The target is a helix-turn-helix protein from Burkholderiaceae.

Target sequence: MANKRFKGAKQKRASGRFYALPAVVLQSAKYIRLSAHAKALLMDMLEQYRGDDNGRLICTWAHMHEKRGWKSRDTLDKARAELTAAGFLFETVKGKRPNKASWFALTFFAIDPNDGYDVSPRTFPFMAFADLPTIMQKNTSLTTPSVSQAA

Starting minibinder sequence: QNYSEDTIYFKLKIRHKGKEYTGRAAFNIKTKEFYVSHPPVSEEDDEEIYELFYDLALDYVNQ

The two are predicted to dock like this:
């Protein structure tokens, strides 16, 4: 085996690490309407995700300027606001100047647990950018209001 | 977590102790992995409504 590896696994594409981007994101109307800068920021947020840290992603000027090539703080701030309003990005920790960065989660992955969040992970607006079909229980007992004073 | 062709995304609506809850969910039909996000509730109710959400999702995908 390539001396210890299965040889039949040749790839039709570049080898190495991949970043998952669900097709439902790219196909959504909310994504299509994003500005070019917001689309770029979505990629720069995704690049940080390692599989267990959705909720601790950062969008500081220092990181984005120094590591990701962003040239304007105003453009970055507008892109972040755009992603949040469109339902792709959720703030899990409000930052405080000078020493505390805000934290974010991407809404197309499950939020990863962390004791430091400002909000309950249960409030996470999973897939907020998407128009999801609604499935309801068919049990008639669930459609009848239950009020404690009824007894 | 595989976010590809085997995952269904939906909202699930249930009732528990006379109150209605809506969760936003993903269900992987191969692995049976299930994730749901819903408004905050008490810790006691959280476990119970999670199971109701899961049962509804499972019933739907097994139709």
């Amino acid at each position: 085996m390539a001396n210890k590896r299965f040889k039949g696994a040749k790839q039709k594409r570049a080898s190495g690490r991949f970043y998952a981007l669900p097709a439902v994101v790219l196909q959504s109307a909310k994504y299509i309407r994003l500005s070019a800068h917001a689309k770029a920021l979505l990629m720069d947020m995704l690049e940080q995700y390692r599989g267990d840290d959705n909720g601790r992603l950062i969008c500081t000027w220092a990181h984005m300027h120094e590591k990701r090539g962003w040239k304007s703080r105003d453009t970055l701030d507008k892109a972040r606001a755009e992603l949040t309003a469109a339902g792709f990005l959720f703030e899990t920790v409000k930052g405080k100047r000078p020493n505390k960065a805000s934290w974010f989660a991407l809404t197309f992955f499950a939020i990863d647990p962390n004791d430091g969040y400002d909000v309950s992970p249960r409030t996470f607006p999973f897939m907020a950018f998407a128009d999801l079909p609604t499935i309801m229980q068919k049990n008639t007992s669930l459609t009848t209001p239950s009020v404690s004073q009824a007894a | 977590q595989n976010y590809s062709e085997d995952t269904i995304y939906f909202k699930l609506k249930i009732r528990h102790k006379g109150k209605e809850y809506t969760g936003r969910a993903a269900f992987n039909i191969k692995t049976k992995e299930f994730y749901v996000s819903h408004p905050p509730v008490s810790e006691e109710d959280d476990e119970e409504i999670y199971e109701l959400f899961y049962d509804l999702a499972l019933d739907y995908v097994n139709q």

All structures and binding outcomes described here are computed, and none has been measured.

Trial 1: What do Y3A, K11R, A26T and Y35A do to the starting binder?

Prediction: A large loss, so the starting design remains the parent. Alanine gives up binder Y3's contact with target A20 and binder Y35's contacts with target A110 and F126. Binder T26 still meets F126, and R11 adds hydrogen bonds to target L132 and T134. These bonds apparently cannot offset the missing rings or the extra bulk at position 26.

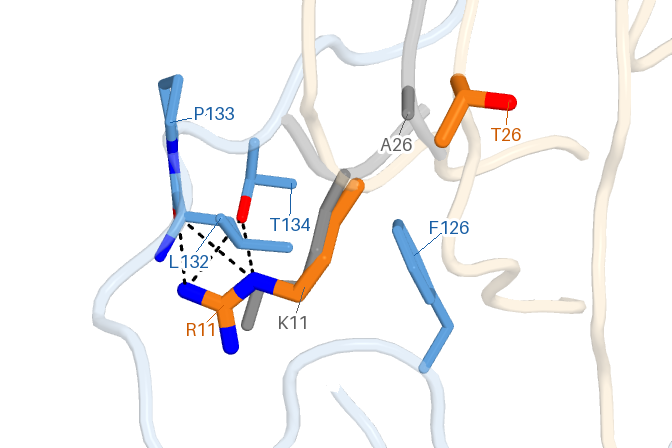
K11R and A26T beside target F126, L132, P133 and T134, with old side chains gray, new ones orange and target residues blue. In every panel, a dashed line is a polar contact in that particular model; the text goes by what most predictions agree on, which may be fewer bonds.

Trial 2: How does the parent fare with Y9I, K11F, K13S and Y35L?

Prediction: The set is very harmful and is dropped. In the parent, Y9 and Y35 lie against target F126, while K11 and K13 pair with the target backbone between P133 and Q137. The variant cannot be placed reliably, so blaming the lost aromatic rings is only an inference.

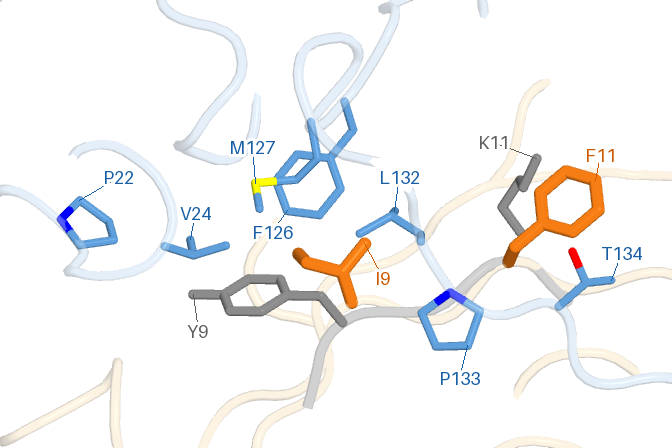
Y9I and K11F overlaid on the parent's pose, near target F126, M127 and L132 to T134.

Trial 3: What follows from I14N, A25I and Y35F?

Prediction: Together they are harmless, and the parent stays. Binder N14 leaves target Q137, and binder I25 and F35 only graze target F126. The binder shifts, losing K13's backbone hydrogen bonds while gaining contacts with target P125, F126 and L132. These changes may roughly cancel.

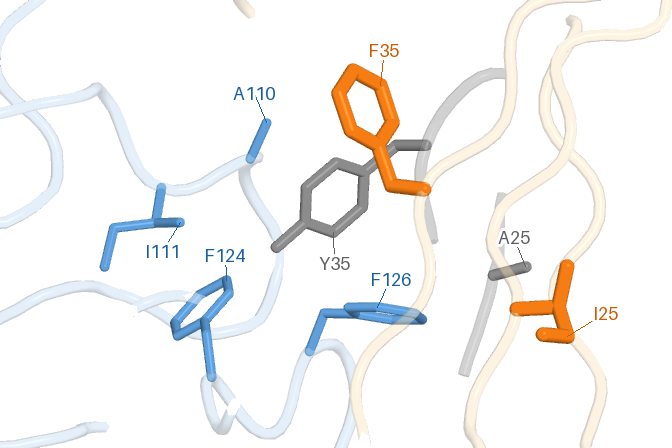
Y35F and A25I with target A110, I111, F124 and F126.

Trial 4: What happens with K11Q, R24F and A25I?

Prediction: A large loss, leaving the parent unchanged. The parent's R24 hydrogen-bonds to the target backbone at F126, M127 and A130, which a phenylalanine side chain cannot do. That is a plausible cause, but there is no dependable model of this complex to check it against.

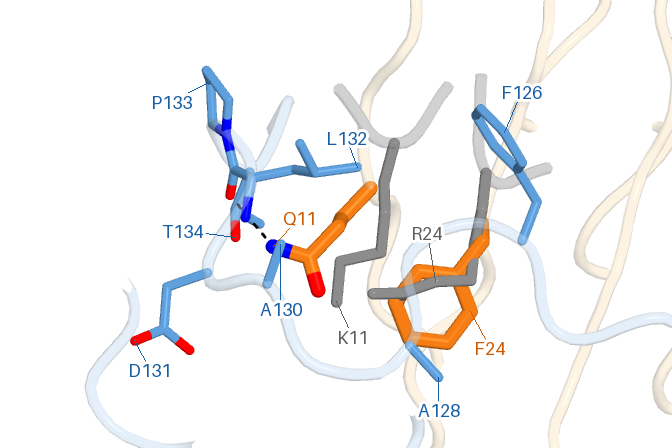
K11Q and R24F near target F126, A130, L132 and T134.

Trial 5: How do F10M, G18T and R24W affect the design?

Prediction: They are very harmful and are not kept. The parent's F10 rests against target P133 and I135, whereas its G18 has no lasting contact. The variant's position is uncertain, though tryptophan seems unlikely to reproduce arginine's spread of hydrogen bonds.

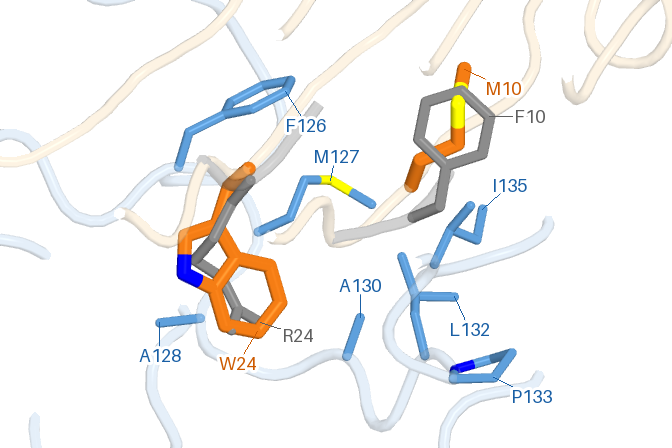
R24W and F10M near target F126, M127, A130, P133 and I135.

Trial 6: What comes of I14N, R15I and R24M?

Prediction: A loss, so the parent stands. Binder M24 touches target F126, M127 and L132 but forms none of arginine's hydrogen bonds. Binder N14 gains a hydrogen bond to target Q137, which I15 merely brushes, and binder H38 loses its backbone bond to target R122. Nonpolar contact at position 24 appears to be an incomplete replacement.

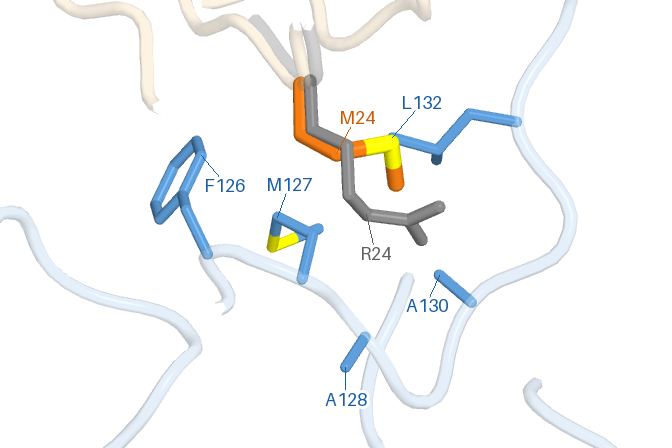
R24M among target F126, M127, A128, A130 and L132.

Trial 7: What is the effect of K11R, K13R, R24I and P40L?

Prediction: A large loss, and the set is discarded. Binder R11 takes over the hydrogen bonds to target M127 and A130 that I24 cannot make, and binder R13 keeps lysine's contacts. However, the binder shifts, with L40 meeting target P121 and R122 instead of T123, and binder A26, Y35 and S37 all lose contacts. Supplying those hydrogen bonds from elsewhere is evidently not enough in this combination.

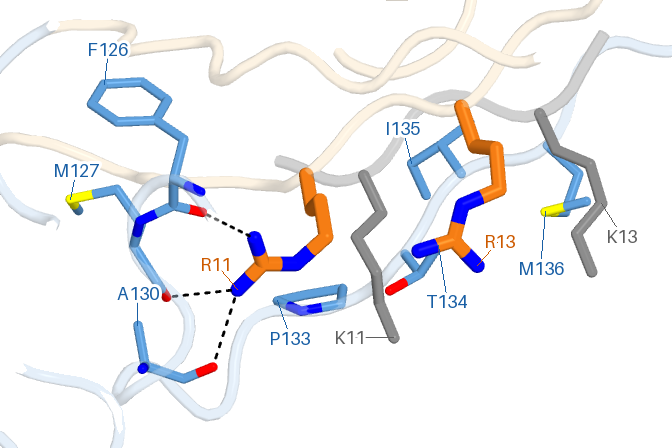
K11R and K13R with target M127, A130 and P133 to M136.

Trial 8: Where do Y9F, S37M and Q63Y lead?

Prediction: The combination is very harmful, and the parent remains. The parent's small S37 hydrogen-bonds to the backbone of target R122 and F124, while its Q63 hardly reaches the target. Methionine is longer and lacks the hydroxyl, so it may fit poorly, although no trustworthy bound structure is available to show this.

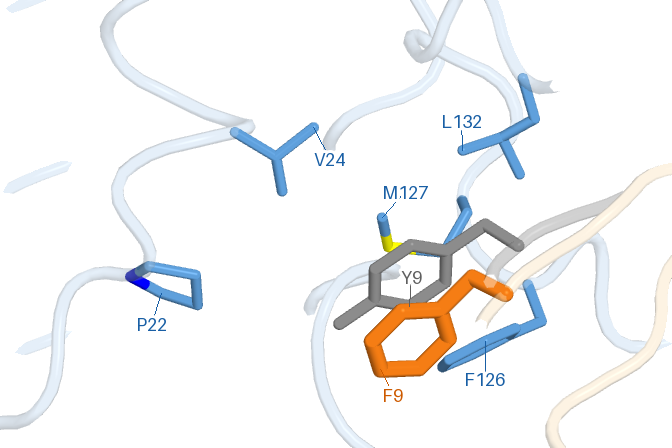
Y9F near target P22, V24, F126, M127 and L132.

Trial 9: How does the parent respond to Q1P, Y9F and S37T?

Prediction: A gain, and this variant becomes the parent. Binder T37 keeps the hydrogen bond to target F124 and, though it loses the one to R122, now nestles against R122, F124 and F126. Binder F9 retains tyrosine's contacts, P1 makes no stable contact, and Y35 gains a hydrogen bond to the backbone of target I111. Threonine's added methyl group is a likely contributor, but the trial does not isolate it.

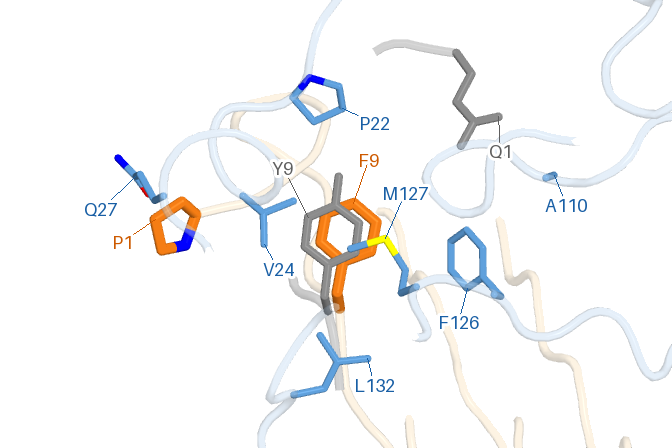
Y9F and Q1P with target A110, F126, M127 and L132.

Trial 10: What does Y3F do on its own?

Prediction: It is helpful and is carried forward. In the current parent, Y3 touches target F109, and phenylalanine extends that contact to target A110 and F126. Removing the hydroxyl probably lets the ring settle further into this nonpolar patch.

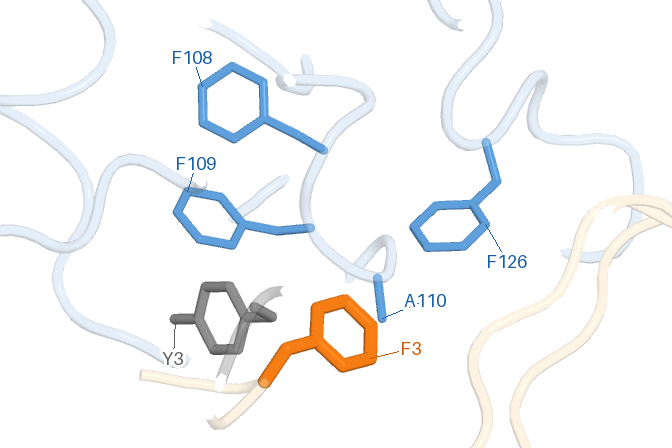
Y3F beside target F108, F109, A110 and F126, with the old binder overlaid on the new pose.

Trial 11: What about I14V?

Prediction: The substitution is harmless, and the parent keeps I14. Either side chain lies against target Q137, suggesting that isoleucine's extra carbon matters little here.

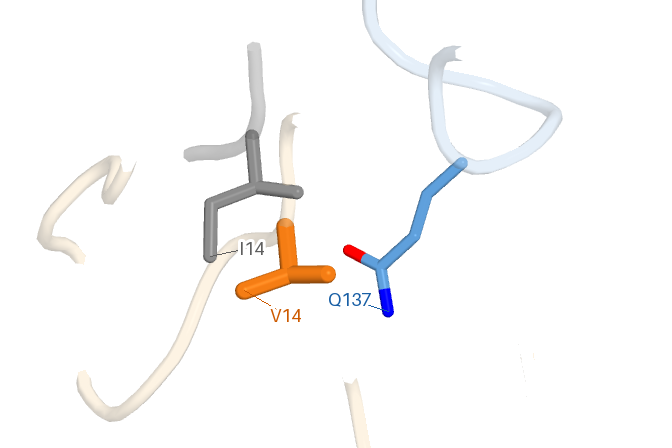
I14V beside target Q137.

Trial 12: What results from N2Q, K13Q, A25V and H38F?

Prediction: The set is helpful and gives the new parent. Binder Q2 now rests on target F109, binder P1 forms a backbone hydrogen bond with target A110, and binder F3 reaches target F108. Binder V25 and F38 behave much like their predecessors, while Q13 still touches target M136 but loses the backbone pairing with I135 and Q137. A better seated N-terminus may outweigh that loss, though no single substitution can be credited.

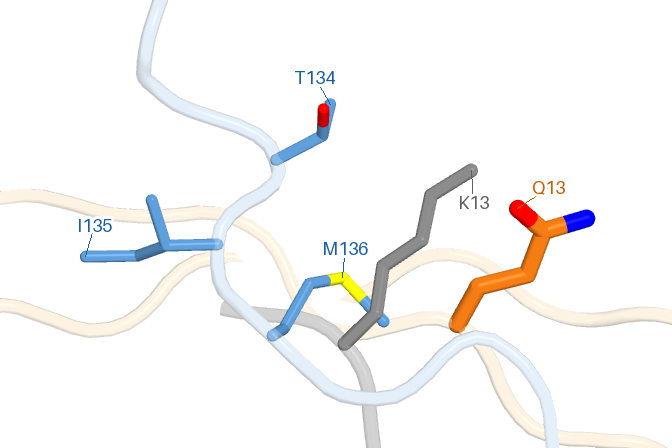
K13Q with target T134, I135 and M136.

Trial 13: How does A26I change things?

Prediction: A large loss, so A26 stays. Isoleucine still touches target F126, but binder Y35 loses its contact with that ring. The branched side chain probably crowds a tight space, which would also fit the predicted loss for the set containing A26T.

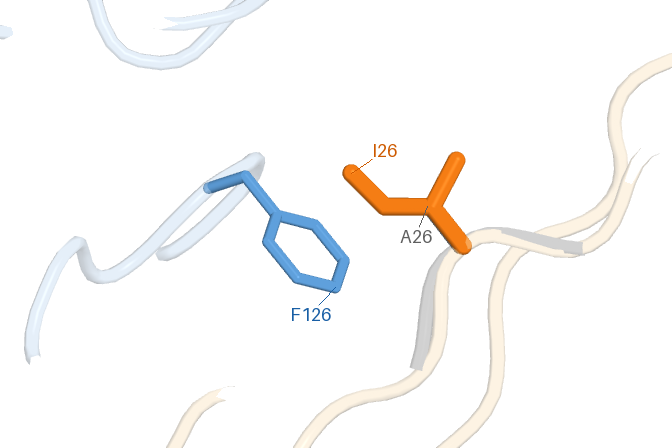
A26I beside target F126.

Trial 14: What happens with P40V?

Prediction: It is harmful, and proline is retained. Valine keeps the contact with target T123, but binder E47 loses its salt bridge to target R122 and binder Y50 no longer leans on that arginine. Binder F38 and R15 gain contacts without making up the difference. Proline's rigidity may hold the loop so that the following helix can engage R122.

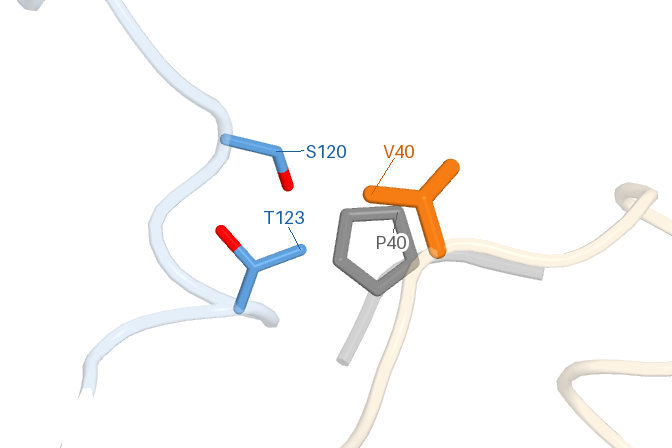
P40V near target S120 and T123, with the old binder overlaid on the new pose.

Trial 15: What do F3P, L12A, Q13E and H16V do together?

Prediction: They are very harmful, and none is kept. Binder P3 touches only target F109, giving up F108, A110 and F126, and binder P1 and Q2 lose their contacts too. Binder E13 restores backbone pairing with target I135 and Q137, but this does not rescue the design. The loosened N-terminus is a likely cause, although binder positions 12 and 16, with little or no target contact, could matter through the fold.

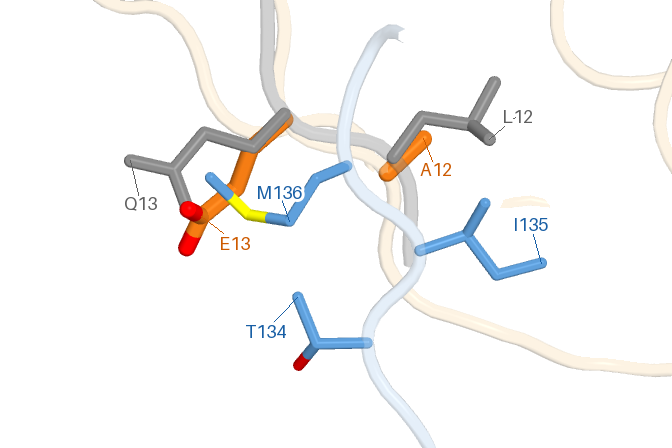
Q13E and L12A near target T134, I135 and M136, with the old binder overlaid on the new pose.

Trial 16: What is the effect of T37F?

Prediction: A large loss, so T37 remains. The ring reaches target A110 and I111 but forfeits the hydrogen bond to target F124 and the contact with R122. Binder P1 also loses its backbone bond to target A110. Taken with the S37M set, this suggests that the site suits a small, hydroxyl-bearing side chain.

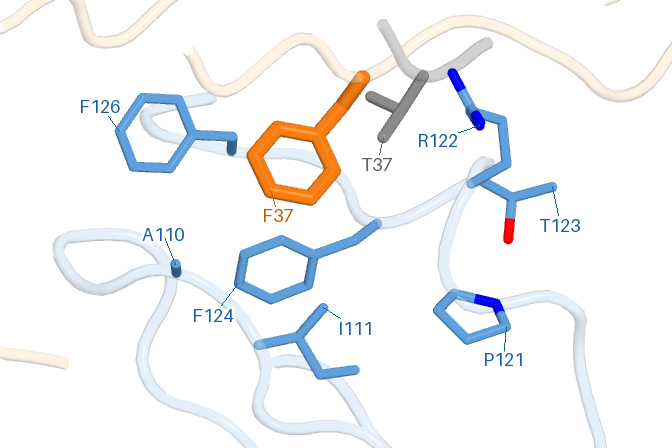
T37F among target A110, I111, R122, F124 and F126.

The best design overall comes from trial 12 and is a large predicted gain over the start, with a confidently modelled interface. It carries Q1P, N2Q, Y3F, Y9F, K13Q, A25V, S37T and H38F.

Final sequence: PQFSEDTIFFKLQIRHKGKEYTGRVAFNIKTKEFYVTFPPVSEEDDEEIYELFYDLALDYVNQ

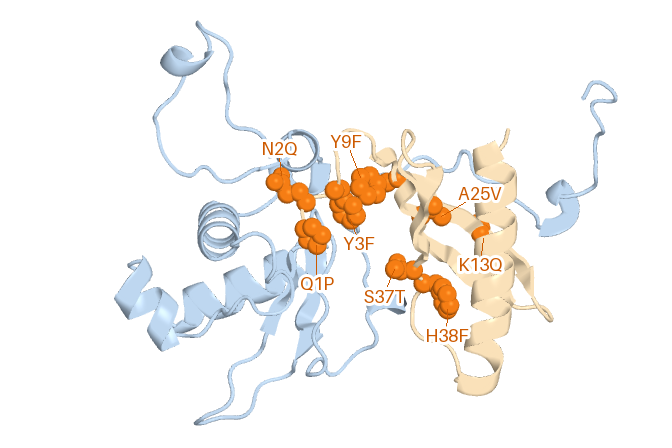
The final complex, with the target pale blue, the binder pale orange and side chains that differ from the start as orange spheres.

What does this target want from a binder?

The predictions favor a close fit around target F126, made by aromatic rings at binder positions 3, 9 and 35 and a small alanine at 26. Phenylalanine is preferred to tyrosine at position 3, where it also meets target F108 to A110. At binder position 24 they favor arginine, which can both lie against the target and hydrogen-bond to its backbone. Every replacement there came with a predicted loss, though always alongside other substitutions.

Near target R122, the favored binder has a small hydroxyl-bearing residue at 37 and proline at 40, with its D46 and E47 forming salt bridges and its Y50 resting against the arginine. Binder position 14 appears more forgiving. The predictions argue against adding bulk at 26 or 37, replacing proline at 40 and, less directly, removing the rings at 3 and 35 or making 24 hydrophobic.